# Substitutions in a minibinder against a Pseudanabaena monooxygenase

The target is the antibiotic biosynthesis monooxygenase from Pseudanabaena sp. PCC 7367.

Target sequence: MMTDLRYYAFATISVKPEFFADAKQAILAILPQTLAEEGCEMFTLHTDYDGVDYDEAEPILYLYEIFADEAAFNFHHAQAYTKQVFEKYKTWLAGEVIIKRLKRLPPEI

Starting binder sequence: SEEEEEEIMAEGFEEEIEAMLARGGEEVEEADENLSEEQEESVFSGFARKLGFEETEENFEIFREVLESVLERRRQ

All structures and binding outcomes here are computed predictions, not laboratory measurements.

## R23→S, A31→D and V43→Y

What happens with a substitution in each contacting helix? Binder R23, in helix 1, hydrogen-bonds to the target's L35 backbone. A31, in helix 2, touches target P32, and V43, in helix 3, touches target P32, Q33 and A36.

By the score, this mutant is far inferior to the starting design and has no reliable pose. A lost hydrogen bond or crowding by tyrosine could contribute.

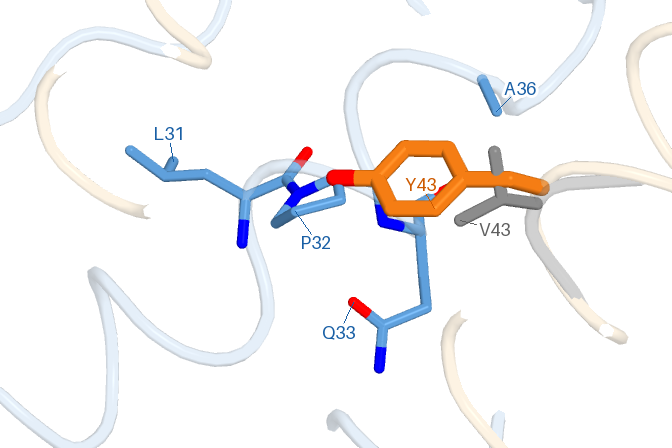
V43→Y overlaid on the earlier pose, with the old side chain gray, the new one orange, and target L31, P32, Q33 and A36 blue. The close-ups each come from a single predicted structure, whose polar contacts are dashed; the text counts only contacts that most of the models share.

## Q39→H, F47→H, R49→P and K50→F

How does helix 3 respond to remodelling? Its Q39 meets target Q33, F47 meets target A36, and R49 grazes target E38 and F75. Binder K50 lies against target E38 and hydrogen-bonds to the target's L35 backbone.

The result is far inferior by the score, and its placement is uncertain. Proline may disrupt the helix, and phenylalanine cannot replace lysine's hydrogen bond.

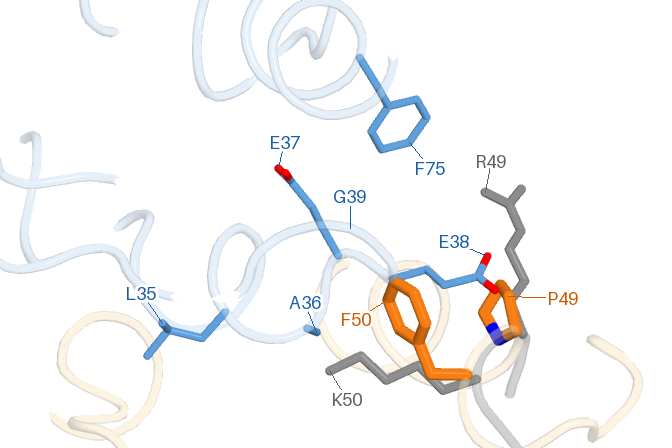
K50→F and R49→P overlaid on the earlier pose, near target L35, E38 and F75.

## A31→V, L35→V and K50→L

What if binder A31 and loop residue L35, both touching target P32, become valines, while leucine replaces the hydrogen-bonding K50?

This mutant is also far inferior by the score. No dependable pose shows why, though it again lacks the lysine's amino group.

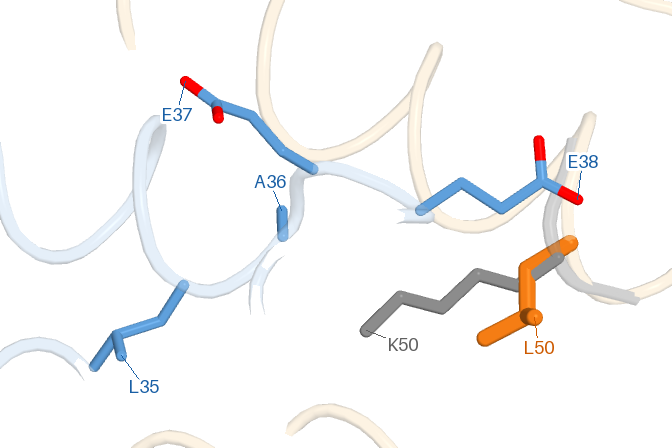
K50→L overlaid on the earlier pose, beside target L35 through E38.

## A31→L, S42→R, V43→I and F47→Y

What does extra bulk do at four binder positions that together cover target P32, Q33 and A36?

It gives a far inferior design by the score, with no settled binding mode. The larger side chains may hold the helices away from the target.

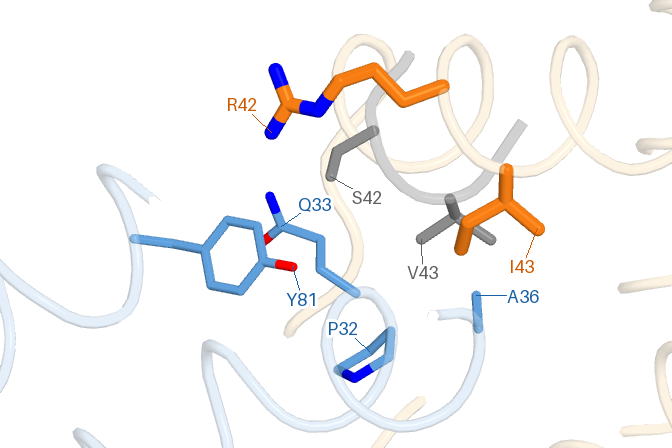
V43→I and S42→R beside target P32, Q33, A36 and Y81.

## R23→I, E27→I and R49→Y

Binder R23 and E27 rest on target L35 and L28, respectively, while R49 brushes target E38 and F75. Would hydrophobic replacements suit these spots?

By the score, the combination is far inferior, and it cannot be placed reliably. Nearby leucines apparently do not guarantee a gain from removing charges.

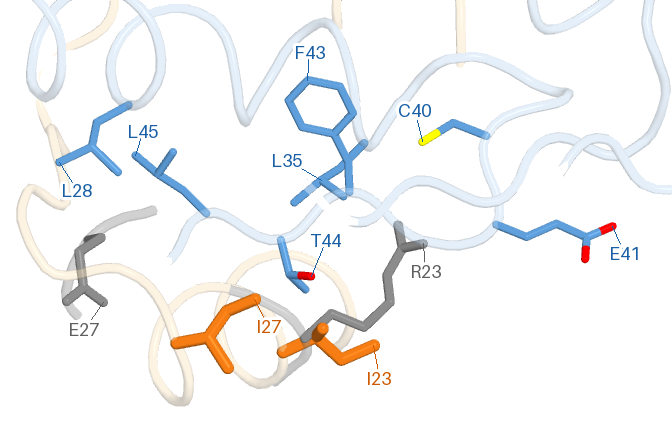
R23→I and E27→I overlaid on the earlier pose, near target L28, L35 and F43.

## R23→M, E27→F, Q39→H and R49→Q

How do other uncharged residues fare at those three positions, with histidine replacing binder Q39 against target Q33?

The mutant is far inferior by the score. Its pose is uncertain, so contacts cannot explain the result.

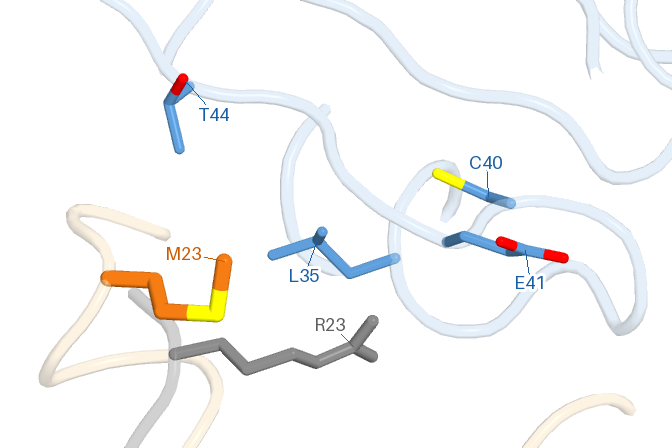
R23→M beside target L35, C40, E41 and T44.

## V28→T, A31→R, V43→I and F47→W

Binder V28, in helix 2, sits against target L31 and L35. What if it turns polar while A31, V43 and F47 grow over target P32, Q33 and A36?

The design is far inferior by the score and lacks a trustworthy pose. A hydroxyl among leucines may be costly, as may the added bulk.

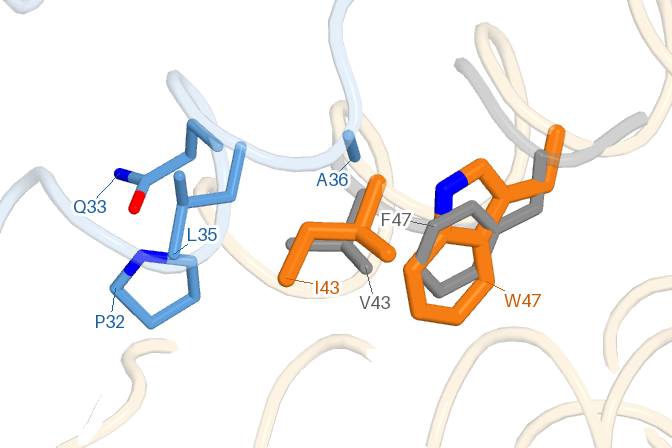
V43→I and F47→W overlaid on the earlier pose, near target P32, Q33 and A36.

## E16→N, R23→Y, V28→A and D32→A

What about an aromatic ring with a trimmed helix 2? Binder R23 bonds to the target's L35 backbone, V28 touches target L31 and L35, and D32 touches target P32. Binder E16 has no lasting contact.

This mutant is superior by the score and becomes the running best, carrying all four substitutions forward. Y23 leans on target L35 and hydrogen-bonds to the target's F43 backbone, while both new alanines only skim the surface. Binder A31 gains target A29 and S42 gains target Y81, although Q39 loses target Q33 and V43 loses target A36.

Smaller side chains may let helix 2 settle as tyrosine reaches the target's strand, but their effects cannot be separated.

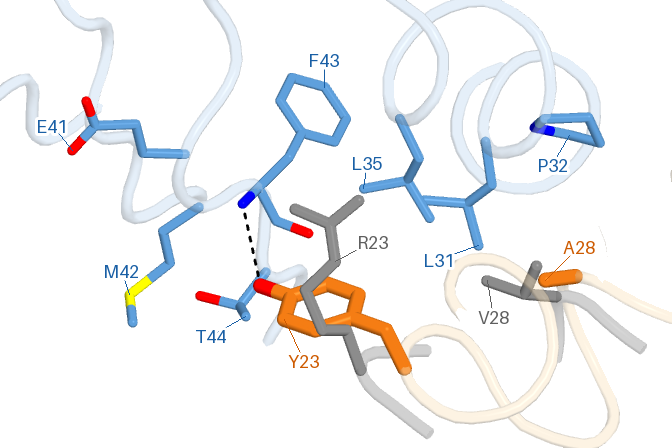
R23→Y and V28→A beside target L31, P32, L35 and F43.

## M20→L, L35→F and K50→R

Binder M20 touches target P32 and L35, the binder's L35 touches target P32, and K50 touches target E38. Do substitutions within a chemical class matter?

These do: by the score, the mutant is far inferior to the running best. Its placement is unresolved, leaving the cause unclear.

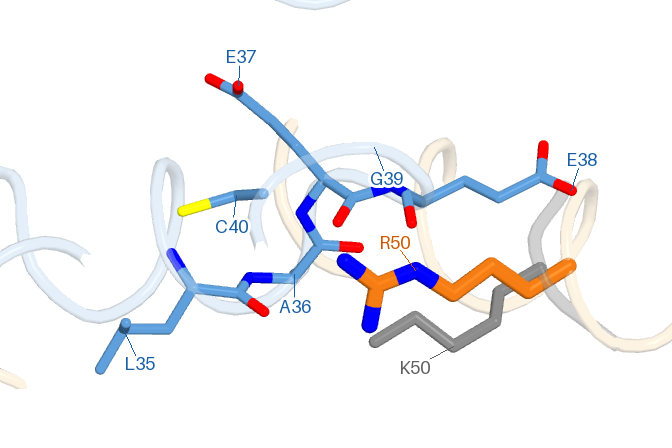
K50→R overlaid on the earlier pose, beside target L35 through C40.

## A28→F, L35→F, S42→D and F47→L

Binder A28 skims target L31 and P32. What if it becomes phenylalanine, alongside changes to binder L35 (on target P32), S42 (on target Q33 and Y81) and F47 (on target A36)?

The outcome is far inferior by the score. F28 contacts target L31, P32 and L35, and the other substituted positions keep their partners, but binder A31 loses target A29 and P32. The ring at 28 may prop helix 2 away, so added contacts need not mean a better fit.

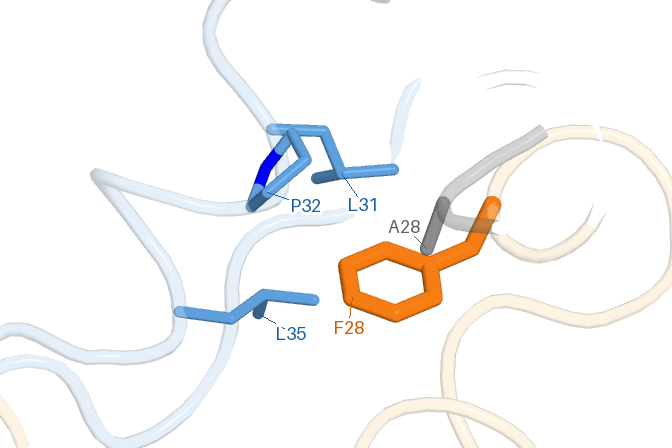
A28→F beside target L31, P32 and L35.

## Y23→F, G24→T, L35→I and V43→I

What follows when binder Y23, bonded to the target's F43 backbone, loses its hydroxyl? Beta-branched residues also replace binder G24, which grazes target L35, and binder L35 and V43, which both touch target P32.

This design is far inferior by the score, with no convincing pose. The missing hydroxyl and crowding at position 24 are both plausible causes.

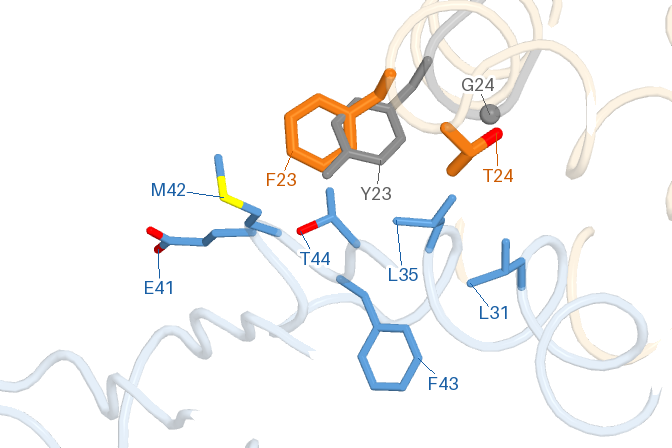
Y23→F and G24→T beside target L31, L35 and F43.

## G24→L, V43→T and F47→W

Binder G24 lies near target L35, V43 on target P32 and Q33, and F47 on target A36. How do two larger side chains and a polar one fare?

They leave the mutant far inferior by the score and without a dependable placement. Leucine or tryptophan may need more room than is available.

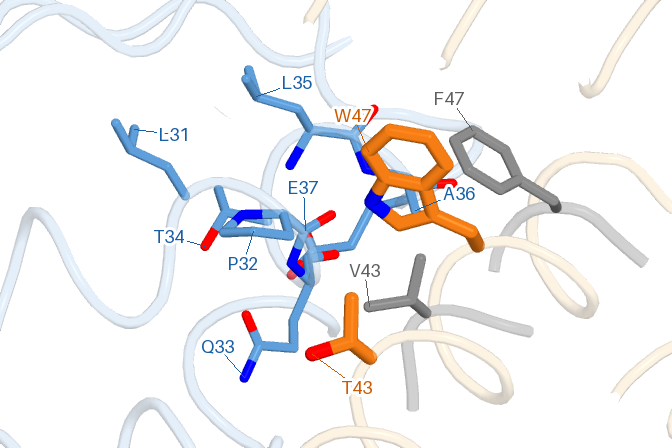
V43→T and F47→W overlaid on the earlier pose, near target P32, Q33 and A36.

## Y23→I, A31→F, R49→Y and K50→H

What if rings replace binder A31, on target A29 and P32, and R49 and K50, near target E38, while isoleucine replaces the hydrogen-bonding Y23?

By the score, this is far inferior, and no clear pose emerges. Isoleucine cannot make tyrosine's side-chain hydrogen bond, which may be part of the cost.

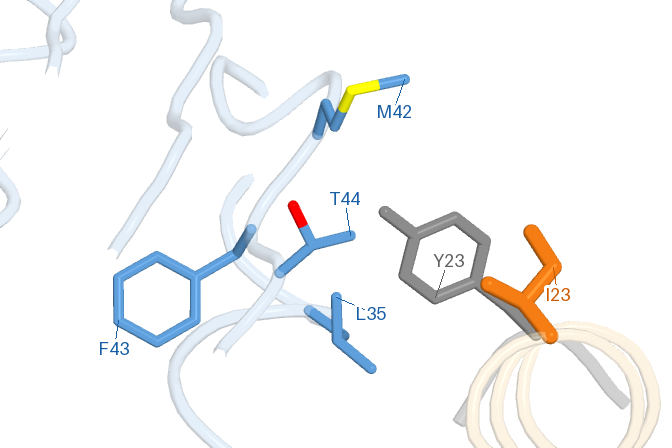
Y23→I overlaid on the earlier pose, near target L35, F43 and T44.

## M20→A, L35→F and F47→L

Binder M20 rests on target P32 and L35, the binder's L35 on target P32, and F47 on target A36. What comes of shrinking the two helix residues and enlarging the loop residue?

The mutant is superior by the score, and all three substitutions join the running best. A20 makes only glancing contact, F35 spans target P32 and Q33, and L47 keeps target A36. Binder Y23 shifts its packing from target L35 to L31, and its hydrogen bond from the target's F43 backbone to that of L45. Binder E27 gains target Q25, while A31 loses target P32.

Removing methionine may let the binder reseat. L35→F and F47→L also occur in far inferior mutants, so their value probably depends on the accompanying residues.

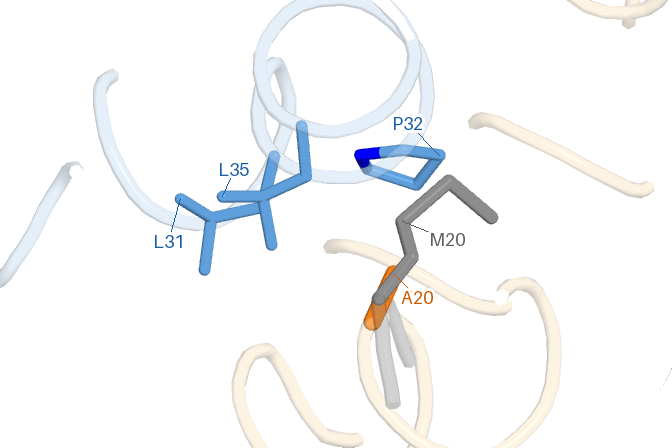
M20→A beside target L31, P32 and L35, with the old binder overlaid on the new pose.

## L21→W, A28→R, V43→M and G46→L

Is there room for larger residues in this arrangement? Binder L21 grazes target P32, A28 rests on it, V43 touches target Q33 and A36, and G46 skims target A36 and E38.

The enlarged mutant is far inferior by the score and has no reliable pose. Crowding against the target helix is a reasonable guess.

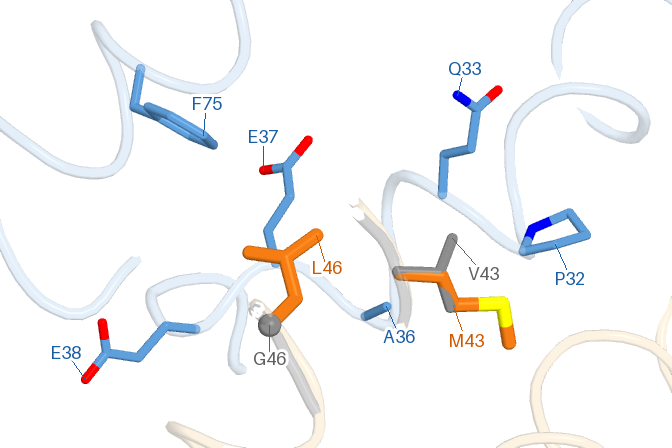
G46→L and V43→M overlaid on the earlier pose, near target Q33, A36 and E38.

## G12→A, L21→F, Y23→R and K50→R

Binder Y23 hydrogen-bonds to the target backbone at L45, and K50 does so at L35, E37 and C40. Can arginines take over, alongside changes to the noncontacting G12 and to L21, near target P32?

By the score, the result is far inferior, with its placement in doubt. Arginine donates hydrogen bonds, but its geometry may not suit this arrangement.

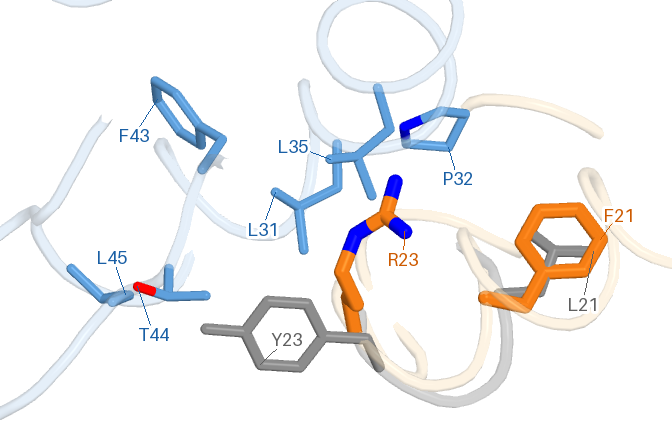
Y23→R and L21→F overlaid on the earlier pose, near target L31, P32 and L45.

## A28→V, F35→L and S42→A

What if binder A28 and F35, both on target P32, revert to their starting identities, while S42, now without a steady partner, becomes alanine?

The partial reversal is far inferior by the score and yields no firm pose. Valine may crowd helix 2, while leucine may cover less of the target than phenylalanine.

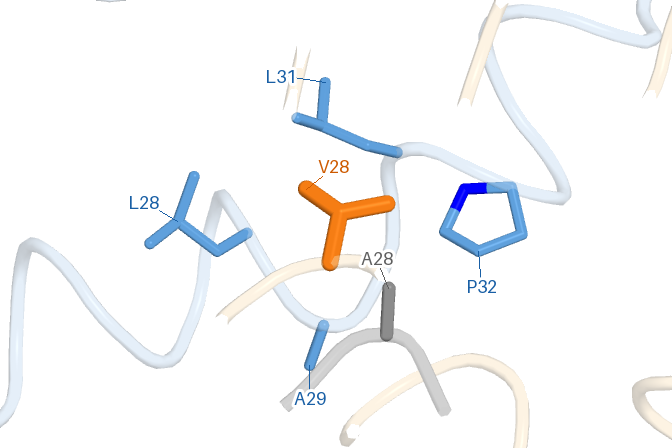
A28→V beside target L28, A29, L31 and P32.

## A20→L, A22→D and E41→K

Binder A20 lightly brushes target L31, P32 and L35. How does leucine fare there, with charge changes at the noncontacting A22 and E41?

This mutant is far inferior by the score. L20 presses on target P32 and L35, and Y23 regains its bond to target F43. However, F35 loses target Q33, E27 loses target A29, and K50 loses its bond to target C40. Bulk at position 20 seems to push the binder toward its earlier seating, though the charges could also matter.

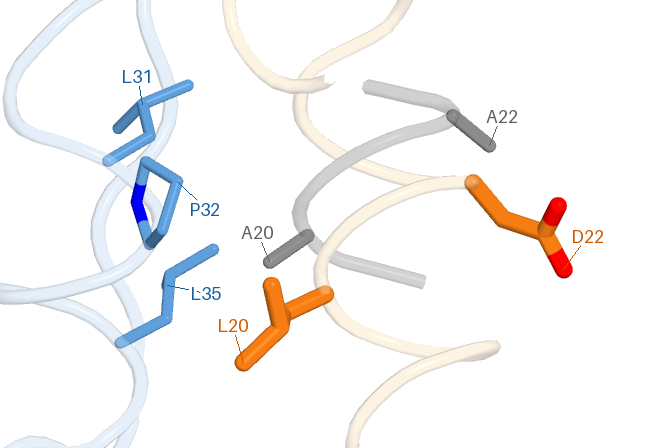
A20→L and A22→D with target L31, P32 and L35.

## E3→P, E11→K and Y23→W

Binder Y23 touches target L31 and T44 and bonds to the target's L45 backbone. What does tryptophan do there, with substitutions at E3 and E11, which make no steady contact?

The design is inferior by the score. W23 lies against target L31 and L45 but lacks the hydrogen bond. That loss is a likely reason, although the other helix 1 changes may contribute.

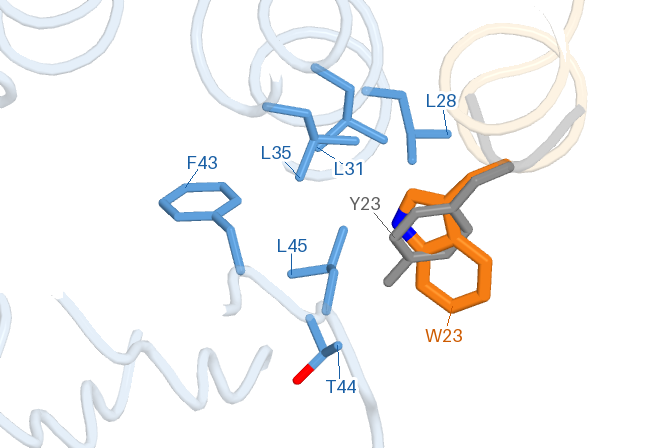
Y23→W beside target L31, T44 and L45.

## What this target wants from a binder

The overall best design carries E16→N, M20→A, R23→Y, V28→A, D32→A, L35→F and F47→L, and is far superior to the start by the score.

Final binder sequence: SEEEEEEIMAEGFEENIEAALAYGGEEAEEAAENFSEEQEESVFSGLARKLGFEETEENFEIFREVLESVLERRRQ

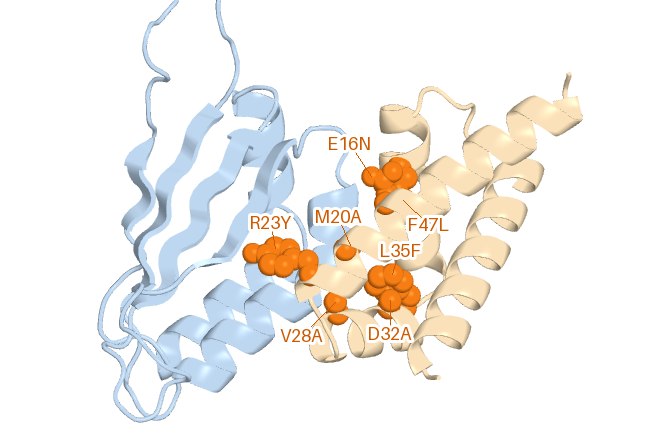
The final complex, with the target pale blue, the binder pale orange, and side chains that differ from the start as orange spheres.

The predictions favor a close fit over the target's helical surface from Q25 to A36, flanked by hydrogen bonds to its backbone. The final interface is modelled with confidence, but every mutant combines substitutions, so preferences at single positions are inferences.

For those hydrogen bonds, the favored binder residues are tyrosine at 23, reaching target L45, and lysine at 50, reaching target L35, E37 and C40. Binder R49 adds a salt bridge with target E38.

Over the helix, the predictions favor alanine at binder positions 20, 28 and 31, probably because target A29, L31 and P32 leave little room. Medium hydrophobic residues, V43 and L47, cover target A36, while binder E27 lies along target Q25, L28 and A29. A larger ring fits in the binder's loop, where F35 covers target P32 and Q33.

The predictions disfavor combinations that replace binder Y23, V43 or K50, enlarge positions 20, 24, 28 or 31, or put a bulkier ring at 47. On this surface, making room appears more useful than adding bulk.